Q: The target is a stress-response A/B barrel domain-containing protein from the Terrabacteria group.

Target sequence: MITSILRLQFKDGVNEAEIQRVLSIIERTAKAESVAFYSIGRYFGDPQEGFTHAYCVGIPDLTALDRYFREPAHREGDFQFIPLLAKLSQMTVLDDPDPDMLVKIAACRNAAVDPEWMALFDRIGKTDQA

Starting binder: SLKEVYDKYKKKQGKKQKVEVIKIKHIDKNGKPRVLTVYSFSNGKSLVAITDKDDNVLSLIASE

Backbone model:
Amino acid sequence: MITSILRLQFKDGVNEAEIQRVLSIIERTAKAESVAFYSIGRYFGDPQEGFTHAYCVGIPDLTALDRYFREPAHREGDFQFIPLLAKLSQMTVLDDPDPDMLVKIAACRNAAVDPEWMALFDRIGKTDQA
Amino acid sequence: SLKEVYDKYKKKQGKKQKVEVIKIKHIDKNGKPRVLTVYSFSNGKSLVAITDKDDNVLSLIASE
């Protein structure tokens, strides 16, 4: 099981209705056939980190992870909601003893995530209009 | 505690909910043992907790 946990902080000016739309977009992505379980909602942790929301997806193996990254709804959803974020944190929870699993996960991501999609993540935390 | 957080959240979901539980033991970036607990309710809501080995809650995801 590959469990990916993403914590979200929204840009100033993003209102509650926009946040709820983002959660709906994420839920559509998380309902992919490749996802064994998911959770989406309010995040409670260290308040100094500034994250307000989070989601996780449980993905059975690397074959399912490849299908997850290649779902059109995943890419389309990220293009809609990632620009609204001030900060994003990703962590991976693994129960697989393979010492190379993180490298294999990264290879899976790099094979499917195109430069435009990657650029969304690279822009997080930067002012869109100076 | 995890039990207190879970009991409060479960009460909010109503007494007719079936709950599936997944627990994943893991090591965090600092070498500390952690448990990821996923509670999935039949109404589509979920509660996810990361705890230490003593069930102290370190973080939560609560669907609304």

A: All structures and binding effects here are model predictions, so experiments might show something different.

Q: Where does a candidate with K25E, S46N and L60G stand in predicted binding relative to the incumbent, the starting design?

A: Far behind. G60 keeps its backbone hydrogen bond with target F44 but has no side chain to pack there, although binder L47 now reaches that ring. N46 trades serine's hydrogen bond to target S39 for one to the backbone of Y38. Position 25 only grazes target L94 either way. Losing the leucine may be costly, but the effects cannot be separated.

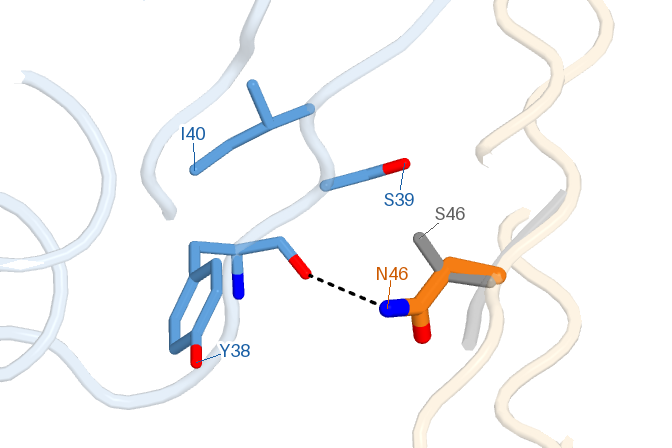
S46N near target Y38, S39 and I40, with the old side chain gray, the new one orange and target residues blue. Dashes in these pictures mark polar contacts in a single prediction; the text follows the consensus of the predictions, so the two can differ.

Q: Claim: a candidate with K25R, L60W and A62L is predicted to bind about as well as the incumbent. True or false?

A: False; it is expected to bind worse. W60 and L62, on the binder's fourth strand, keep their backbone hydrogen bonds and both pack against target F44, while R25 remains marginal. Binder S46 rearranges its hydrogen bonding, and E64 loses target R42. Two enlarged side chains may crowd each other around F44.

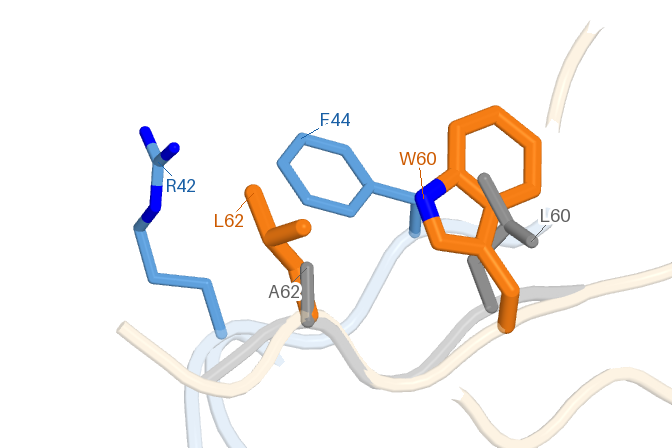
A62L and L60W beside target R42 and F44.

Q: How does S46P rate in the predictions: helps, hurts or neutral?

A: It hurts badly, and no reliable bound arrangement emerges. The serine, on the binder's third strand, packs against target S39 and hydrogen-bonds to it. Proline lacks both the hydroxyl and a backbone NH, so it may remove that bond and distort the strand.

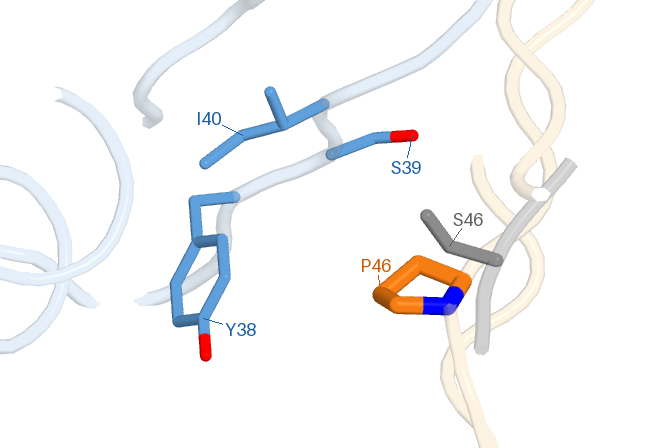
S46P near target Y38, S39 and I40.

Q: What is the computed verdict on S59Q, I61Y and A62Y together: a help, a hindrance or neither?

A: A major hindrance, leaving the binder's placement uncertain. In the incumbent, S59 rests on target Y43, I61 nestles among target I40, G41, A54 and Y55, and A62 pairs with the backbone of target R42. Enlarging all three could keep this strand from lying close enough to pair.

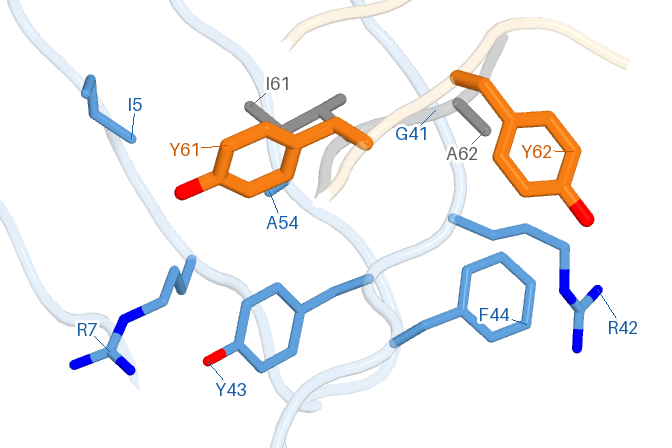
I61Y and A62Y with nearby target residues, including G41, R42, Y43, F44 and A54.

Q: Is predicted binding worse or better with I22L, S46F and A62M?

A: Much worse, with no dependable complex to inspect. The substitutions alter the binder's contact with target F37, its hydrogen-bond partner for S39 and the side chain beside R42. A bulky ring replacing the small, polar S46 is a plausible cause, though it is not isolated.

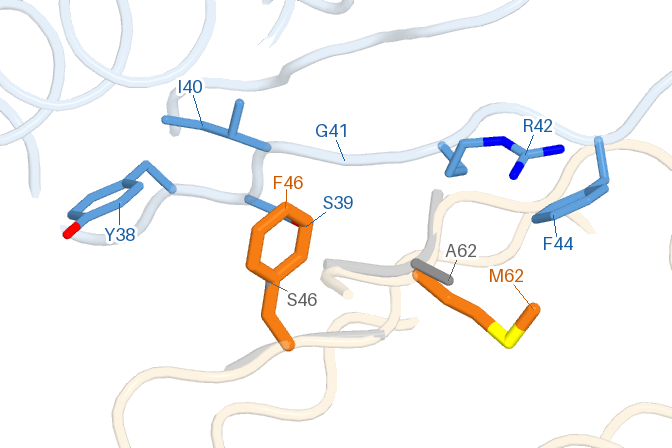
S46F and A62M near target S39, R42 and F44, laid onto the earlier design's pose.

Q: Where do the predictions put S46Y, I61V and S63W relative to the incumbent?

A: Far behind, and the binding geometry is unresolved. Valine shortens the well-packed I61, while large rings replace S46, against target S39, and S63, which only brushes target I40 and G41. Crowding at either serine site could be responsible.

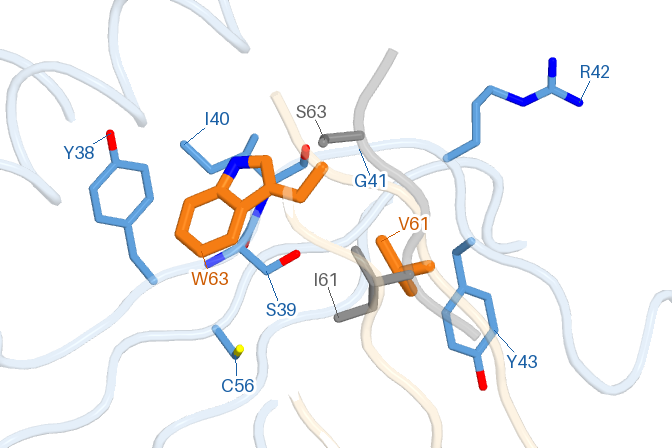
I61V and S63W near target S39, I40, G41 and R42, laid onto the earlier design's pose.

Q: Claim: the L60E candidate and the incumbent have about equal predicted binding. True or false?

A: False; the candidate is predicted to bind worse. Glutamate retains both the backbone hydrogen bond and the packing with target F44. The difference is probably chemical, since a charged carboxylate suits a phenyl ring less well than leucine's hydrocarbon does.

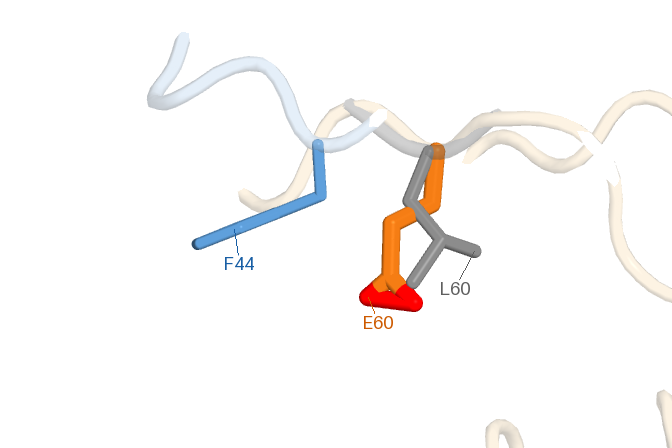
L60E beside target F44.

Q: Do I61L, S63Y and E64W help, hurt or leave modelled binding alone?

A: They hurt greatly, and the binder finds no convincing position. Leucine changes the branching of the side chain seated by target I40 and A54. Aromatics replace S63 and E64, which lies against target R42, in the binder's tail. Either poor shape or added bulk might explain it.

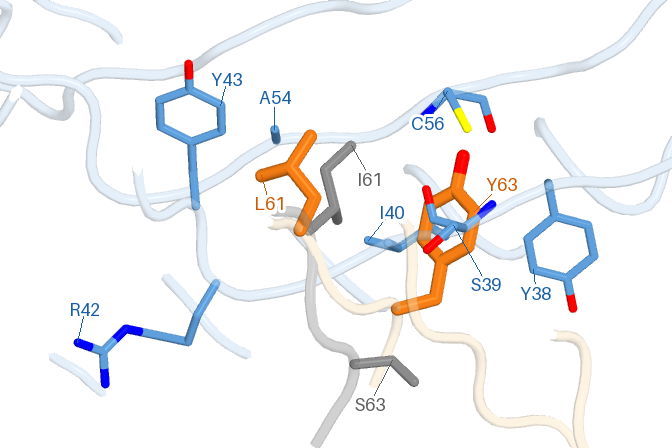
I61L and S63Y near target I40, R42, A54 and C56, laid onto the earlier design's pose.

Q: And the predicted verdict on S63L: help, hindrance or neither?

A: A severe hindrance, with no trustworthy docking. The serine scarcely contacts target I40 and G41, yet this substitution alone is enough. That suggests little room for a larger, nonpolar group, and shows that a light contact need not mark a free position.

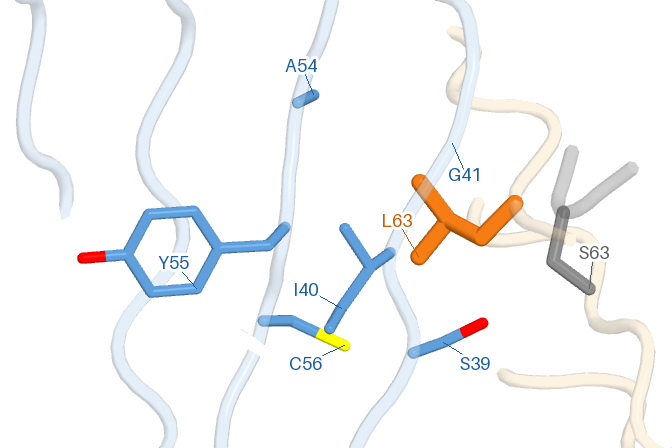
S63L near target S39, I40, G41, A54, Y55 and C56.

Q: Is binding expected to be worse or better with L36Q?

A: Far worse. Leucine, on the binder's second strand, packs against target T3 and V93, whereas glutamine keeps only T3. Extra contacts elsewhere with target Y38 and S39 do not compensate. A polar amide probably fits poorly in this largely hydrophobic patch.

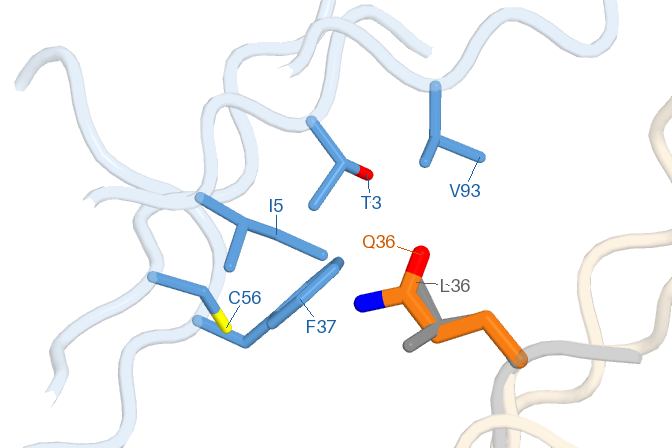
L36Q among target T3, I5, F37, C56 and V93.

Q: Where does A62V stand against the incumbent in predicted binding?

A: Ahead, so it becomes the incumbent. Valine preserves the backbone hydrogen bond with target R42 and adds packing against F44. Its compact, branched shape also favors a strand. L62 reaches F44 too, but its accompanying substitutions prevent a clean comparison.

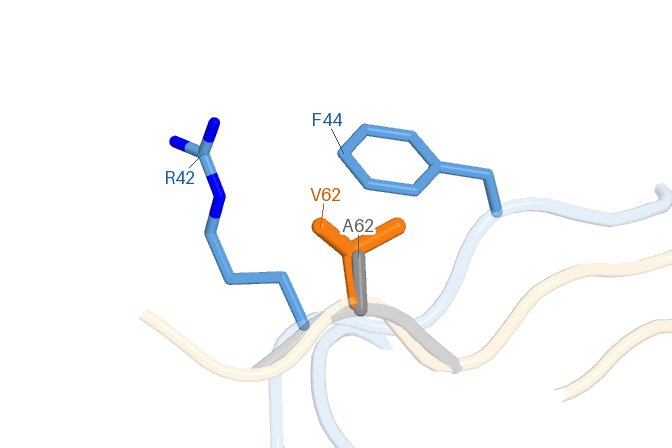
A62V beside target R42 and F44.

Q: Claim: adding V48K, L60V and S63T leaves predicted binding about the same. True or false?

A: False; it is predicted to be much worse, with no well-defined complex. Lysine puts a long, charged chain where V48 just reaches target S39 and C56. Valine shortens the side chain against target F44, and threonine enlarges the sensitive position 63. Any could contribute.

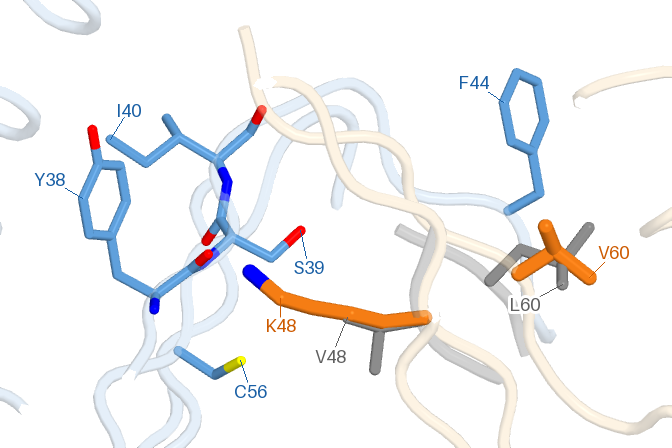
V48K and L60V near target S39, F44 and C56, laid onto the earlier design's pose.

Q: How do I22L, K25R and S59T rate by prediction: helpful, harmful or neutral?

A: Very harmful. L22 still meets target F37, R25 still skims L94, and T59 still rests on Y43. Binder L36 loses a contact that the incumbent makes with target I5, but the contacts hardly explain so large a drop.

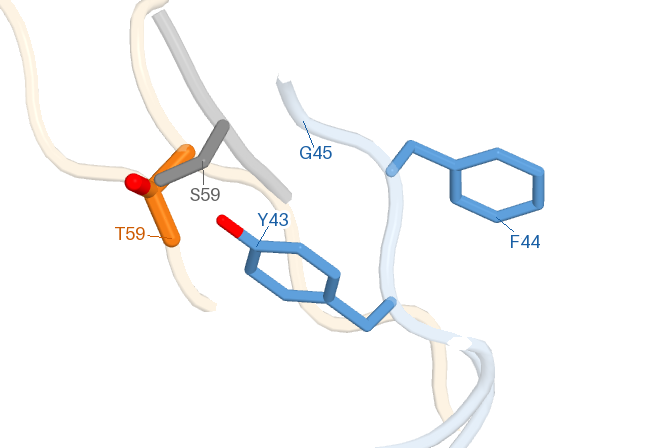
S59T near target Y43, F44 and G45.

Q: What is the modelled verdict on K10Y, H26Y and S59A: help, hindrance or neither?

A: A help, and all three join A62V in the new incumbent. On the binder's first strand, Y26 keeps histidine's contact with target V93 and extends to M91. A59 still packs against target Y43, and position 10, in the helix, makes no lasting target contact before or after. The gain comes despite a lost salt bridge between binder E64 and target R42. Broader hydrophobic packing by Y26 is a plausible reason, but no candidate isolates it.

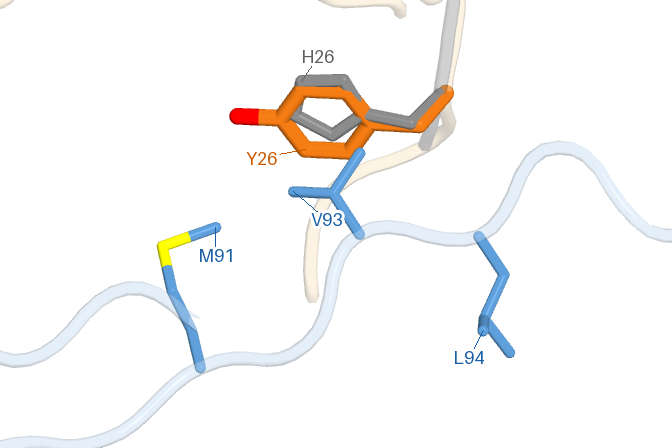
H26Y beside target M91, V93 and L94.

Q: Is computed binding worse or better with K8S, V21P and N43S?

A: Much worse. None of these binder positions steadily touches the target, before or after, so contacts offer no explanation. Proline in the first strand or serine in the helix might destabilize the binder's own fold.

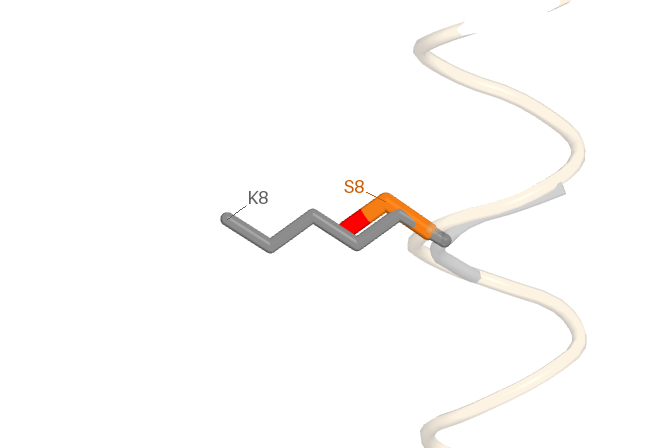
K8S, with no target residue close enough to be drawn.

Q: Where is L58M predicted to stand relative to the incumbent?

A: About level, so L58 stays. Both side chains only skirt target F44 and G45, and exchanging similarly sized hydrophobic residues at the fringe apparently matters little.

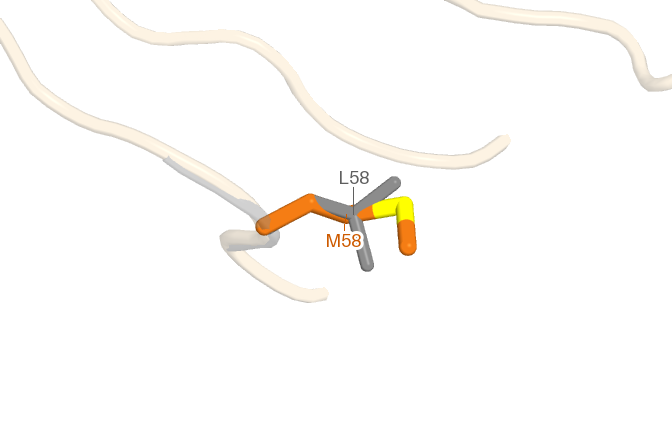
L58M, with no target residue near enough to appear.

Q: Claim: a candidate with V5L, V38A and S46T matches the incumbent in predicted binding. True or false?

A: True, roughly, and the incumbent stays. T46 preserves the hydrogen bond and packing with target S39, and A38 still touches F37. Binder L5 and L2 now reach target F44, while I61 loses Y55. Gains and losses may cancel, but threonine's hydroxyl appears able to do serine's job.

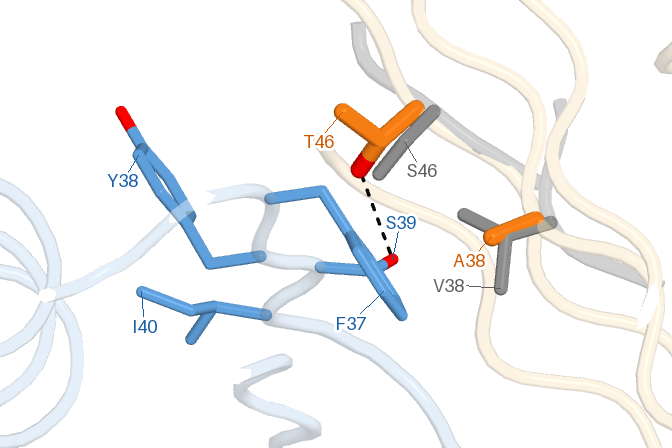
S46T and V38A near target F37, Y38, S39 and I40.

Q: Does V5L alone help, hurt or come out neutral in the predictions?

A: Neutral, and it is not kept. Neither side chain at this helix position holds a steady target contact, so leucine's reach to target F44 seems to depend on the accompanying substitutions.

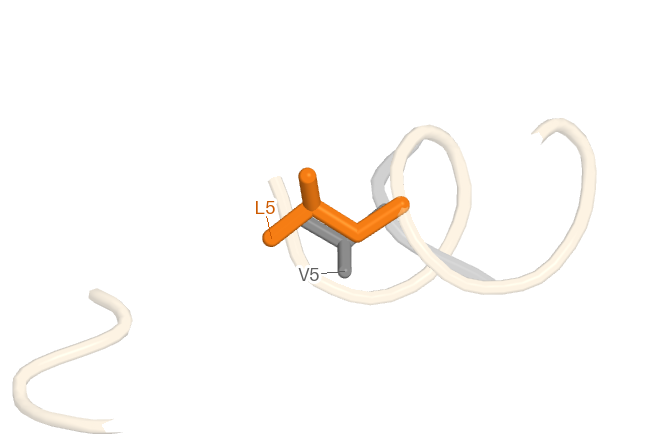
V5L, with no target residue within drawing range.

Q: What is the predicted verdict on L60F: help, hindrance or neither?

A: A large hindrance. Phenylalanine keeps the backbone hydrogen bond and packing with target F44, but neighboring binder I61 loses target I40 and Y55. The larger ring may shift the strand and partly unseat I61.

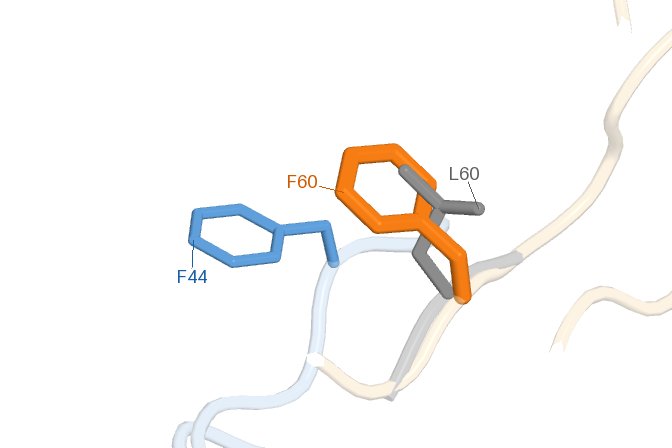
L60F beside target F44.

Q: Which design is best overall?

A: The incumbent carrying K10Y, H26Y, S59A and A62V, which is predicted to bind far better than the starting design.

Final binder: SLKEVYDKYYKKQGKKQKVEVIKIKYIDKNGKPRVLTVYSFSNGKSLVAITDKDDNVLALIVSE

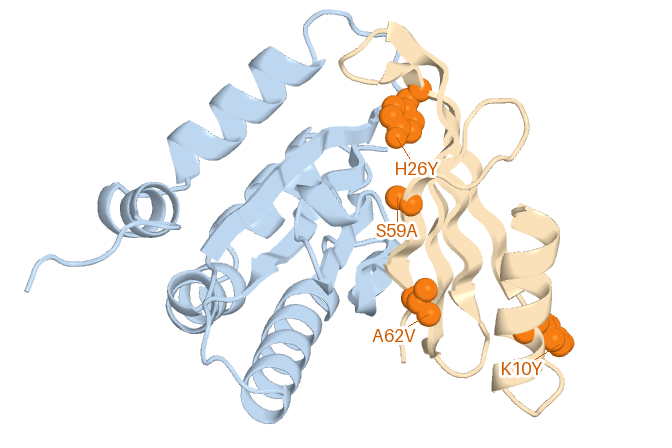
The final complex, with the target pale blue, the binder pale orange and side chains that differ from the start shown as orange spheres.

Q: What does this target want from a binder?

A: The predictions favor a strand that pairs with the backbone of target R42 and F44, through binder positions 62 and 60, and carries closely fitted hydrophobic side chains. Leucine at 60 and valine at 62 pack against F44, isoleucine at 61 sits among target I40, G41, A54 and Y55, and a small residue at 59 meets Y43.

They also favor a hydrophobic face on the binder's other strands: L36 against target T3, I5 and V93, I24 against V93, Y26 across M91 and V93, and I22 and V38 against F37. Position 46 suits a small hydroxyl side chain, serine or apparently threonine, that hydrogen-bonds to target S39, and position 63 is best left as serine.

They disfavor glutamine at 36, glutamate or phenylalanine at 60, leucine at 63 and proline at 46. Combinations that put aromatics at 46 or 61 to 64, or proline at 21, also fare poorly, though the blame there is less certain.